The binder, a nanobody, covers a largely hydrophobic surface formed by loops and an adjoining helix of its target, a bacterial coenzyme Q-binding protein COQ10 START domain-containing protein. All structures and binding outcomes here are computed, not measured.

Target: MAKAEYSQTVDVPLEKFFDTIVGYENYPQFVEGCKKVEVERKAAGHAVVKYHVSMMKDLWYRLEQTEDRASGKMSWKLIDSDTLKSNVGEWTLKPGKNPNQTDIDYKLDIEFNIPVPGFILSKLVKGSLPAMVKSFEKFAKTGK

Starting binder: EVQLVESGGGLVQAGGSLRLSCVASGITSGVRLEAWYRQPPGNERDWVATIFNDIKFYADSVKGRFTVSRDNAKNTLYLQMNSLEPEDTATYYCWDWKYDIWGQGTLVTVSS

Folding the sequences together gives this model.
């Protein structure tokens, strides 16, 4: 089991950053290792997204995404995967010091079906979060 | 076909050293996470060490005595085992995350 949390201020207005987070179809353009996503919009604020990623190997997982724009939260849980036993997490967005900034909190609790101690996976996952958030910020600003 | 083959096991007296090798065939370059496990006679397989690129992790029972390393040019994972104890007696296995495969194992016997 790997757990990680990361917080940062990004130089993007809240609504624009939220749009970037829920724009799952764009993830292959900027999310490291993300090869393809398949998005099924169920109802307002609910989507099922299948992610195809290439880390050390190709794997896929399907998440139930819940979007609460009013509270600035997007959360998910695992539906199924070829490799993951669980995947639960959330983004929390709050207004920053000015309208061009957003304070974000990112939480992830993920479990792989592999013979690697959880503390190792947690360390590797936590180390990757600053770069991931930077990629979302860059895409929100530039579309790239 | 991807295969892992361990070698370097044998009989050694307590306090001695051995270096195990795990040669991978059919593996291409890239980011890899690989590990050594051991199975003492009559027991379950225990984690020994993990290497992810240049980052190394060790079980508490082997810290300071064992070193994991990798030679990417030879597709070979190594385990240097120093100050061996009888409790280190086990079949040692290598494992690769990318292909989710195990080697066949190499037996290490540490005599008192």
């Amino acid at each position: 089991m790997a757990k990680a949390e990361y917080s940062q201020t990004v130089d993007v207005p809240l609504e624009k950053f939220f749009d970037t987070i829920v724009g799952y179809e764009n993830y292959p353009q900027f999310v490291e290792g993300c090869k393809k996503v398949e998005v099924e919009r169920k109802a307002a604020g609910h989507a099922v997204v299948k992610y195809h990623v290439s880390m050390m190997k190709d794997l896929w997982y399907r998440l139930e995404q819940t979007e609460d724009r009013a509270s600035g939260k997007m959360s998910w849980k695992l539906i199924d995967s070829d490799t993951l036993k669980s995947n639960v997490g959330e983004w929390t967005l709050k207004p920053g010091k000015n309208p061009n900034q957003t304070d974000i909190d990112y939480k992830l609790d993920i479990e792989f079906n592999i013979p690697v101690p959880g503390f190792i996976l947690s360390k590797l996952v936590k180390g990757s979060l600053p770069a991931m958030v930077k990629s979302f910020e860059k895409f929100a600003k530039t579309g790239k | 076909e991807v295969q892992l083959v361990e070698s370097g096991g044998g009989l050694v007296q307590a306090g001695g050293s051995l270096r195990l090798s795990c040669v991978a065939s059919g593996i291409t370059s890239g980011v890899r996470l690989e590990a050594w496990y051991r199975q003492p006679p009559g027991n379950e397989r225990d984690w020994v060490a993990t290497i992810f690129n240049d980052i190394k992790f060790y079980a508490d029972s082997v810290k300071g005595r064992f070193t994991v390393s990798r030679d990417n040019a030879k597709n070979t994972l190594y385990l240097q085992m120093n100050s061996l104890e009888p409790e280190d007696t086990a079949t040692y296995y290598c494992w690769d995350w990318k292909y989710d495969i195990w080697g066949q194992g190499t037996l290490v016997t540490v005599s008192s």

Numbering runs sequentially along each chain, without an antibody scheme. Each variant is made from and compared with the template, the best design so far. Replacements are always in the binder.

## Variant 1

Does L33->Y/W95->V/W97->D reduce the binder's hold on the target?

Prediction: Yes, greatly, and no reliable pose emerges. In the template, L33 lies against target M56, W95 against I114, P115 and V116, and W97 against M56, F112 and I114. Stripping both tryptophans from this greasy surface and adding charge probably hurts, though no replacement is isolated.

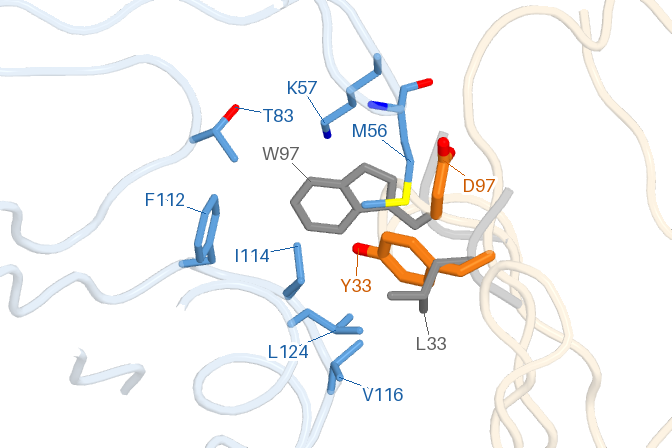
W97->D and L33->Y on the template's pose near target M56 and I114, with old side chains gray, new ones orange and target residues blue. In every panel, a dashed line is a polar contact in that particular model; some don't hold up in repeat predictions, and the text doesn't count them.

## Variant 2

After F57->I, does binding go down?

Prediction: Yes, sharply, leaving the pose uncertain. Binder F57, in CDR2, rests on I120 and K123 of the target helix. Isoleucine is also hydrophobic, so the ring's flat shape or reach seems to matter.

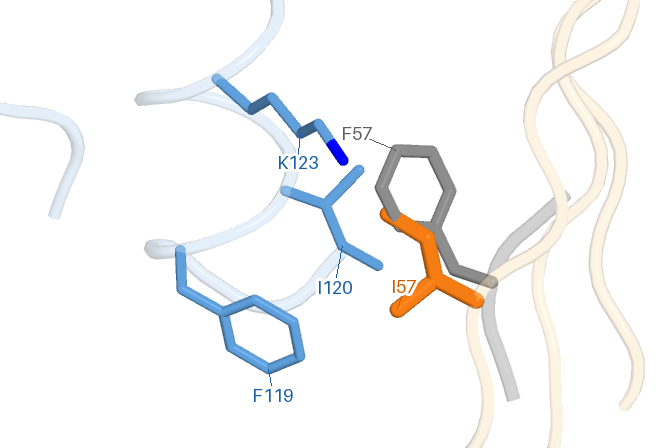
F57->I beside target F119, I120 and K123.

## Variant 3

Does F52->L/W95->R/D100->R make a better or a worse binder?

Prediction: A far worse binder, with no dependable pose. F52 covers target M56 and L124, while D100 grazes target K57. Arginines beside that lysine and the nonpolar P115 and V116 may be unwelcome, but the smaller residue at 52 could also contribute.

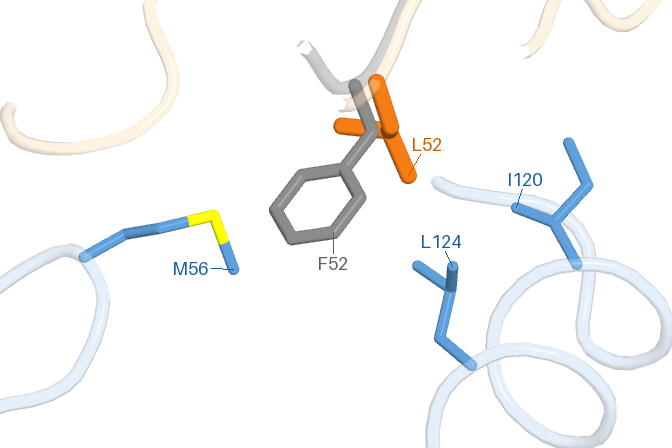
F52->L on the template's pose near target M56, I120 and L124.

## Variant 4

Does W97->I loosen the hold?

Prediction: No, it becomes firmer, and this variant becomes the template. In CDR3, I97 keeps target M56 and I114 and trades F112 for K57, while binder K98 stops leaning on M56. A compact aliphatic side chain apparently fits between these loops better.

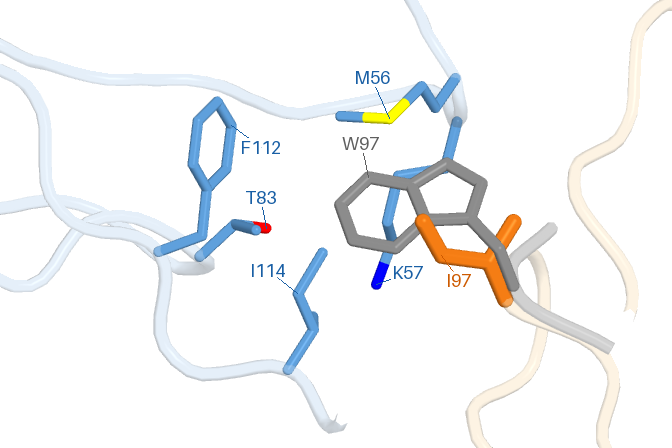
W97->I among target M56, K57, F112 and I114.

## Variant 5

Does binding drop with E34->M/F52->Y/I97->L?

Prediction: No, it rises, and all three replacements carry forward. Y52 still meets target M56 and L124, and L97 still meets M56, K57 and I114. Position 34 has no lasting target contact either way. These unchanged partners cannot explain or apportion the gain.

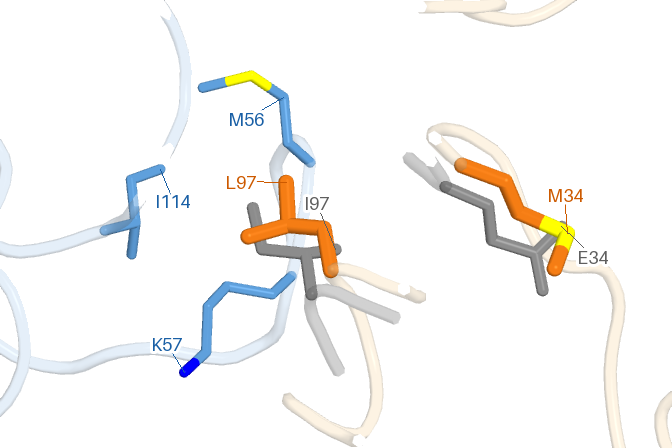
I97->L and E34->M, with target M56, K57 and I114.

## Variant 6

Is the binder better or worse with T28->I/V31->N/R32->N?

Prediction: Neither; it is comparable, and the template stays. These CDR1 replacements remove R32's hydrogen bond to the backbone of target M55, suggesting that bond is dispensable. Positions 28 and 31 never engage the target steadily.

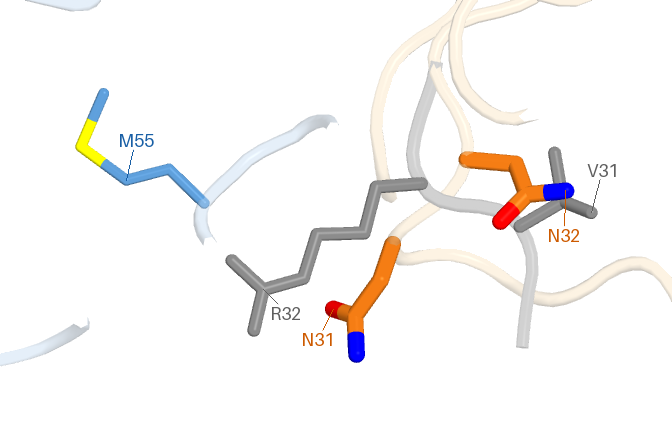
R32->N and V31->N, with target M55.

## Variant 7

Does F57->H weaken the hold?

Prediction: Yes, severely, and the pose becomes unreliable. Histidine offers a flat ring where binder F57 meets target I120, but is smaller and more polar. Together with the isoleucine result, this suggests a need for a ring that is also hydrophobic.

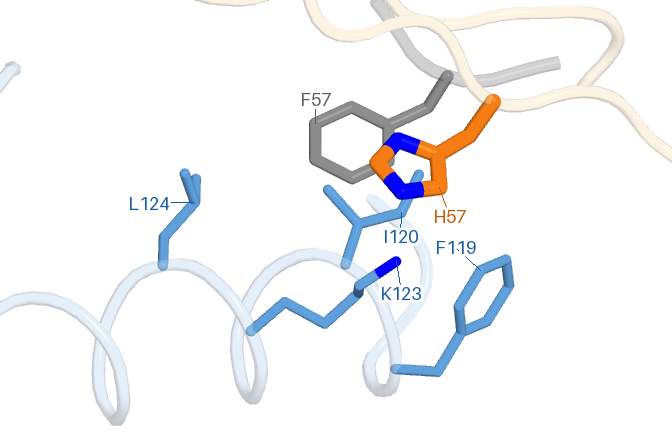
F57->H near target F119, I120, K123 and L124.

## Variant 8

Following Y52->D/L97->F/K98->E, does binding fall?

Prediction: Yes, steeply, with no trustworthy pose. Aspartate puts charge where Y52 covers target M56 and L124, and phenylalanine enlarges position 97; either could be costly. Any attraction between E98 and target K57, which K98 only brushes, does not compensate.

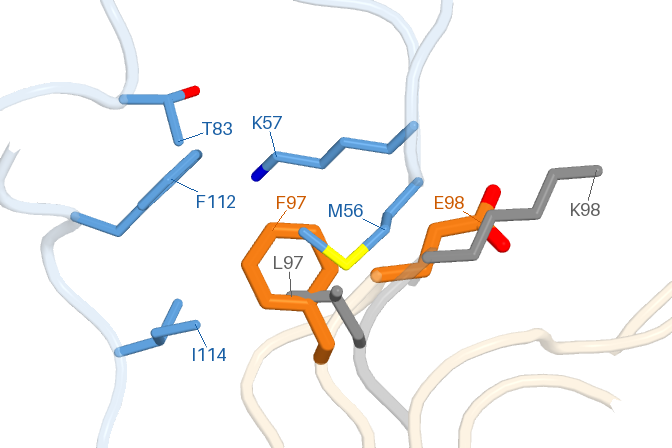
L97->F and K98->E near target M56, K57 and I114.

## Variant 9

Does I55->N/F57->M/K98->Y help or harm the binder?

Prediction: It harms it greatly. Binder N55 loses a faint contact with target L124, while M57 still reaches I120. Y98 now lies against target K57 and hydrogen-bonds to D58. The contacts hardly explain the drop, though losing the F57 ring is a suspect, given variants 2 and 7.

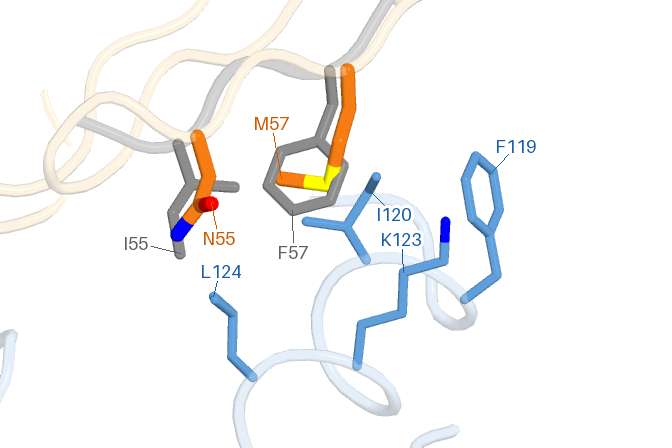
F57->M and I55->N near target I120, K123 and L124.

## Variant 10

Does L97->F alone reduce the hold?

Prediction: Yes, greatly. F97 meets target M56, K57 and I114 just as leucine does, so the contacts give no reason. Since isoleucine also outranks tryptophan here, the site seems to prefer branched aliphatic shapes to rigid rings.

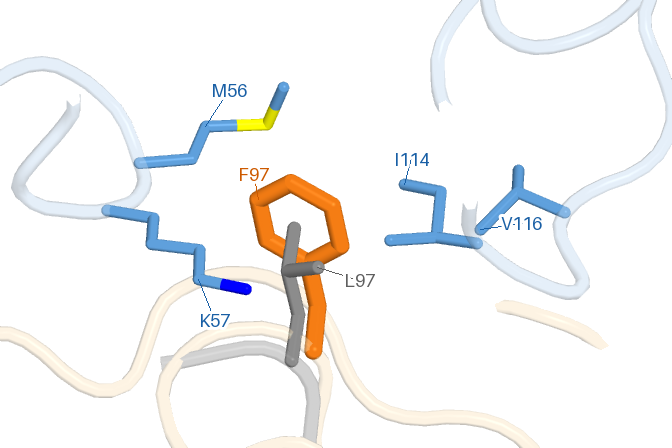
L97->F among target M56, K57, I114 and V116.

## Variant 11

With S29->I/R32->N/I55->L, does binding decline?

Prediction: No, it goes up, making this the new template. Position 29 has no steady target contact, N32 gives up the hydrogen bond to target M55, and binder L55 skims L124 as isoleucine does. No new contact accounts for the improvement, and no replacement can be credited alone.

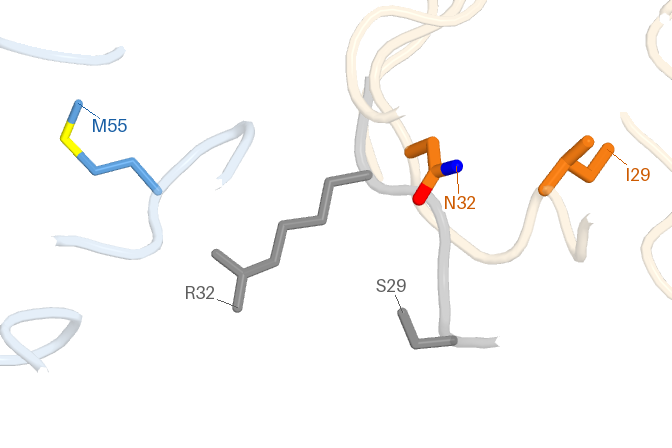
R32->N and S29->I, with target M55.

## Variant 12

Does D54->E give a better or a worse binder?

Prediction: Neither, so the template is unchanged. This CDR2 replacement lengthens the side chain and keeps its charge, and neither residue touches the target consistently.

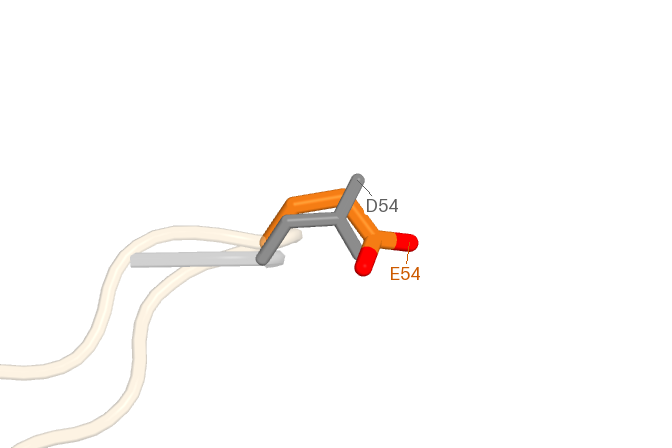
D54->E, with no target residue close enough to draw.

## Variant 13

Is the hold reduced by L33->I/Y52->V/W95->R?

Prediction: Yes, drastically, and no convincing pose remains. Template L33 contacts target M56 and V116, Y52 contacts M56 and L124, and W95 contacts P115 and V116. Reshaping the first, shrinking the second and charging the third plausibly disrupts this shared hydrophobic patch.

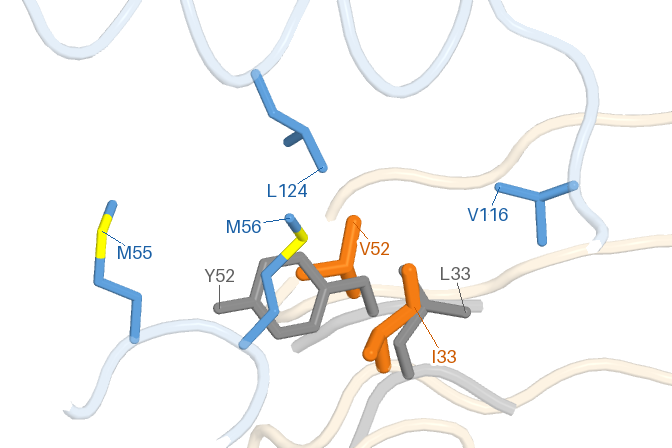
Y52->V and L33->I near target M56, V116 and L124.

## Variant 14

After K56->L, does binding go down?

Prediction: No, it stays about level, and the template is retained. Binder position 56 neighbors F57 but has no persistent target contact as either residue, so the added hydrophobicity probably goes unused.

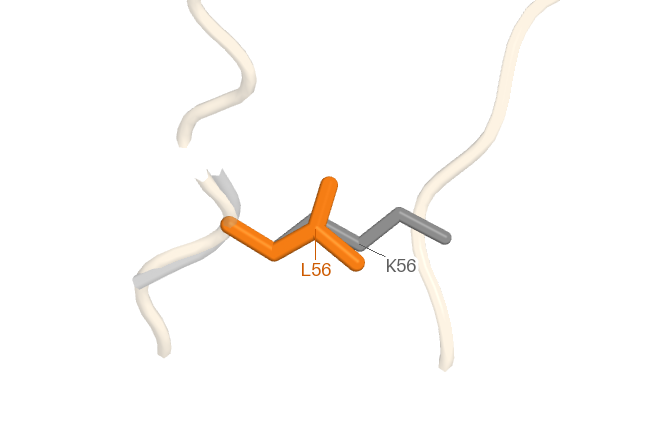
K56->L, with no target residue within drawing range.

## Variant 15

Is the binder better or worse after L33->F/L97->F/K98->R?

Prediction: Much worse. F33 keeps target M56 and V116 and adds I120 and L124. R98 settles against target K57, where lysine merely grazes M56 and K57. F97 keeps leucine's partners but is damaging alone in variant 10, so it may explain the loss despite the wider contact.

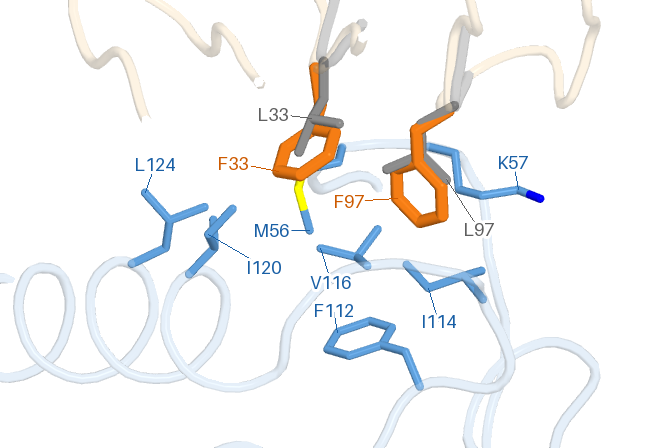
L97->F and L33->F among target M56, I114, V116, I120 and L124.

## Variant 16

Does L33->K/W95->V/L97->D loosen the hold?

Prediction: Yes, greatly, without a credible pose. Charges replace the leucines flanking target M56, and valine offers P115 and V116 much less surface than tryptophan. Burying charge against nonpolar residues is generally costly, although the effects cannot be separated here.

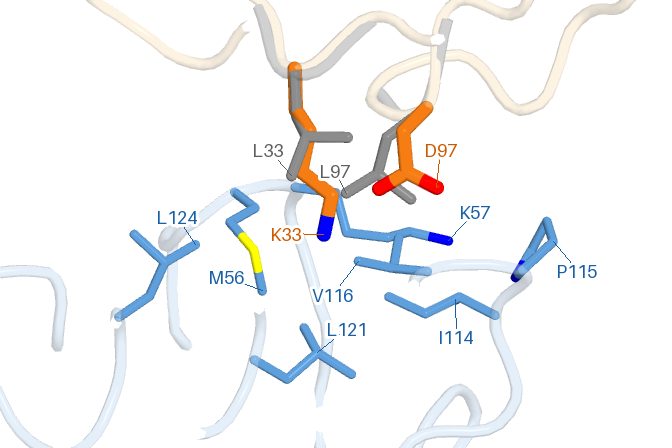
L33->K and L97->D on the template's pose near target M56, I114 and V116.

## Variant 17

Does binding fall with N53->K?

Prediction: No, it stays roughly level, and the template stands. Neither side chain at this CDR2 position engages the target steadily, which probably explains why the added charge is tolerated.

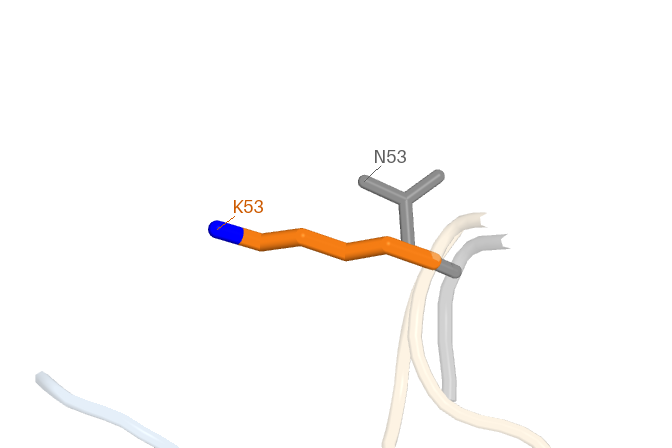
N53->K, with no target residue near enough to show.

## Variant 18

Does W95->D make a better or a worse binder?

Prediction: A far worse one. Tryptophan covers target P115 and V116, whereas aspartate only brushes P115. Binder L33 loses V116, and L97 shifts from M56 to V116. A new salt bridge between binder D100 and target K57 does not make up the loss, suggesting that W95 anchors the surrounding packing.

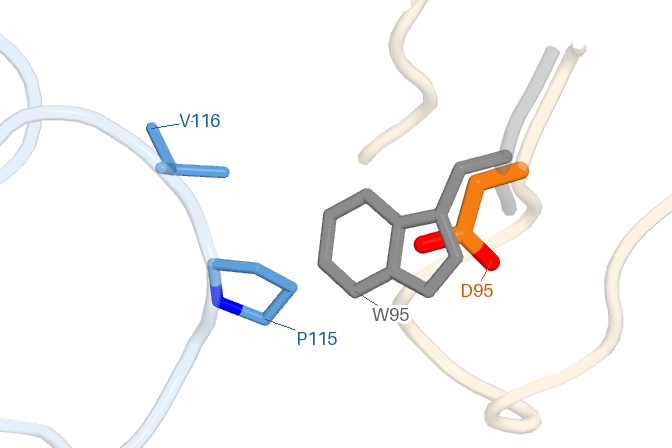
W95->D beside target P115 and V116.

## The resulting design

Variant 11 is the best overall, predicted to bind far better than the start and with a confidently modelled interface. It carries S29->I/R32->N/E34->M/F52->Y/I55->L/W97->L.

Final binder: EVQLVESGGGLVQAGGSLRLSCVASGITIGVNLMAWYRQPPGNERDWVATIYNDLKFYADSVKGRFTVSRDNAKNTLYLQMNSLEPEDTATYYCWDLKYDIWGQGTLVTVSS

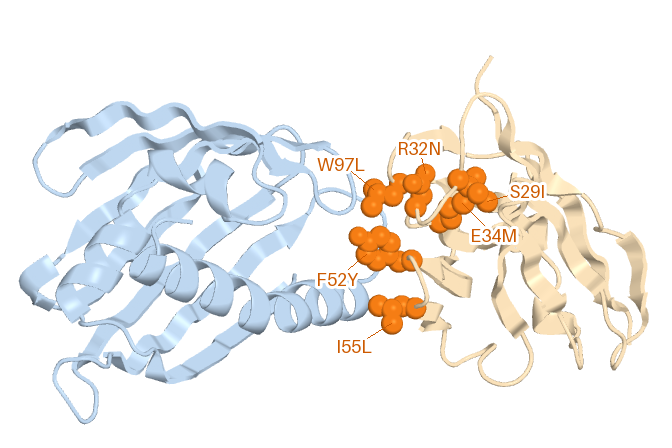
The final complex, with the target pale blue, the binder pale orange and side chains that differ from the start as orange spheres.

The predictions favor close hydrophobic packing on this target. They favor tryptophan at binder position 95 over target P115 and V116, phenylalanine at 57 against I120 and K123, and leucine or isoleucine at 97 against M56, K57 and I114. The best design also uses L33 on target M56 and V116 and an aromatic residue at 52 on M56 and L124, though neither position is varied alone.

Other binder contacts persist but go untested: Y37 lies against target P115 and hydrogen-bonds to its backbone, W47 covers P117, F119 and I120, and T50 meets I120.

The predictions disfavor rings at binder position 97, giving up F57 or W95, and combinations that put charge at 33, 52 or 97. New polar contacts with target K57 or D58 do not rescue the variants that make them, while the replacements tried at binder positions 53, 54 and 56 make little predicted difference.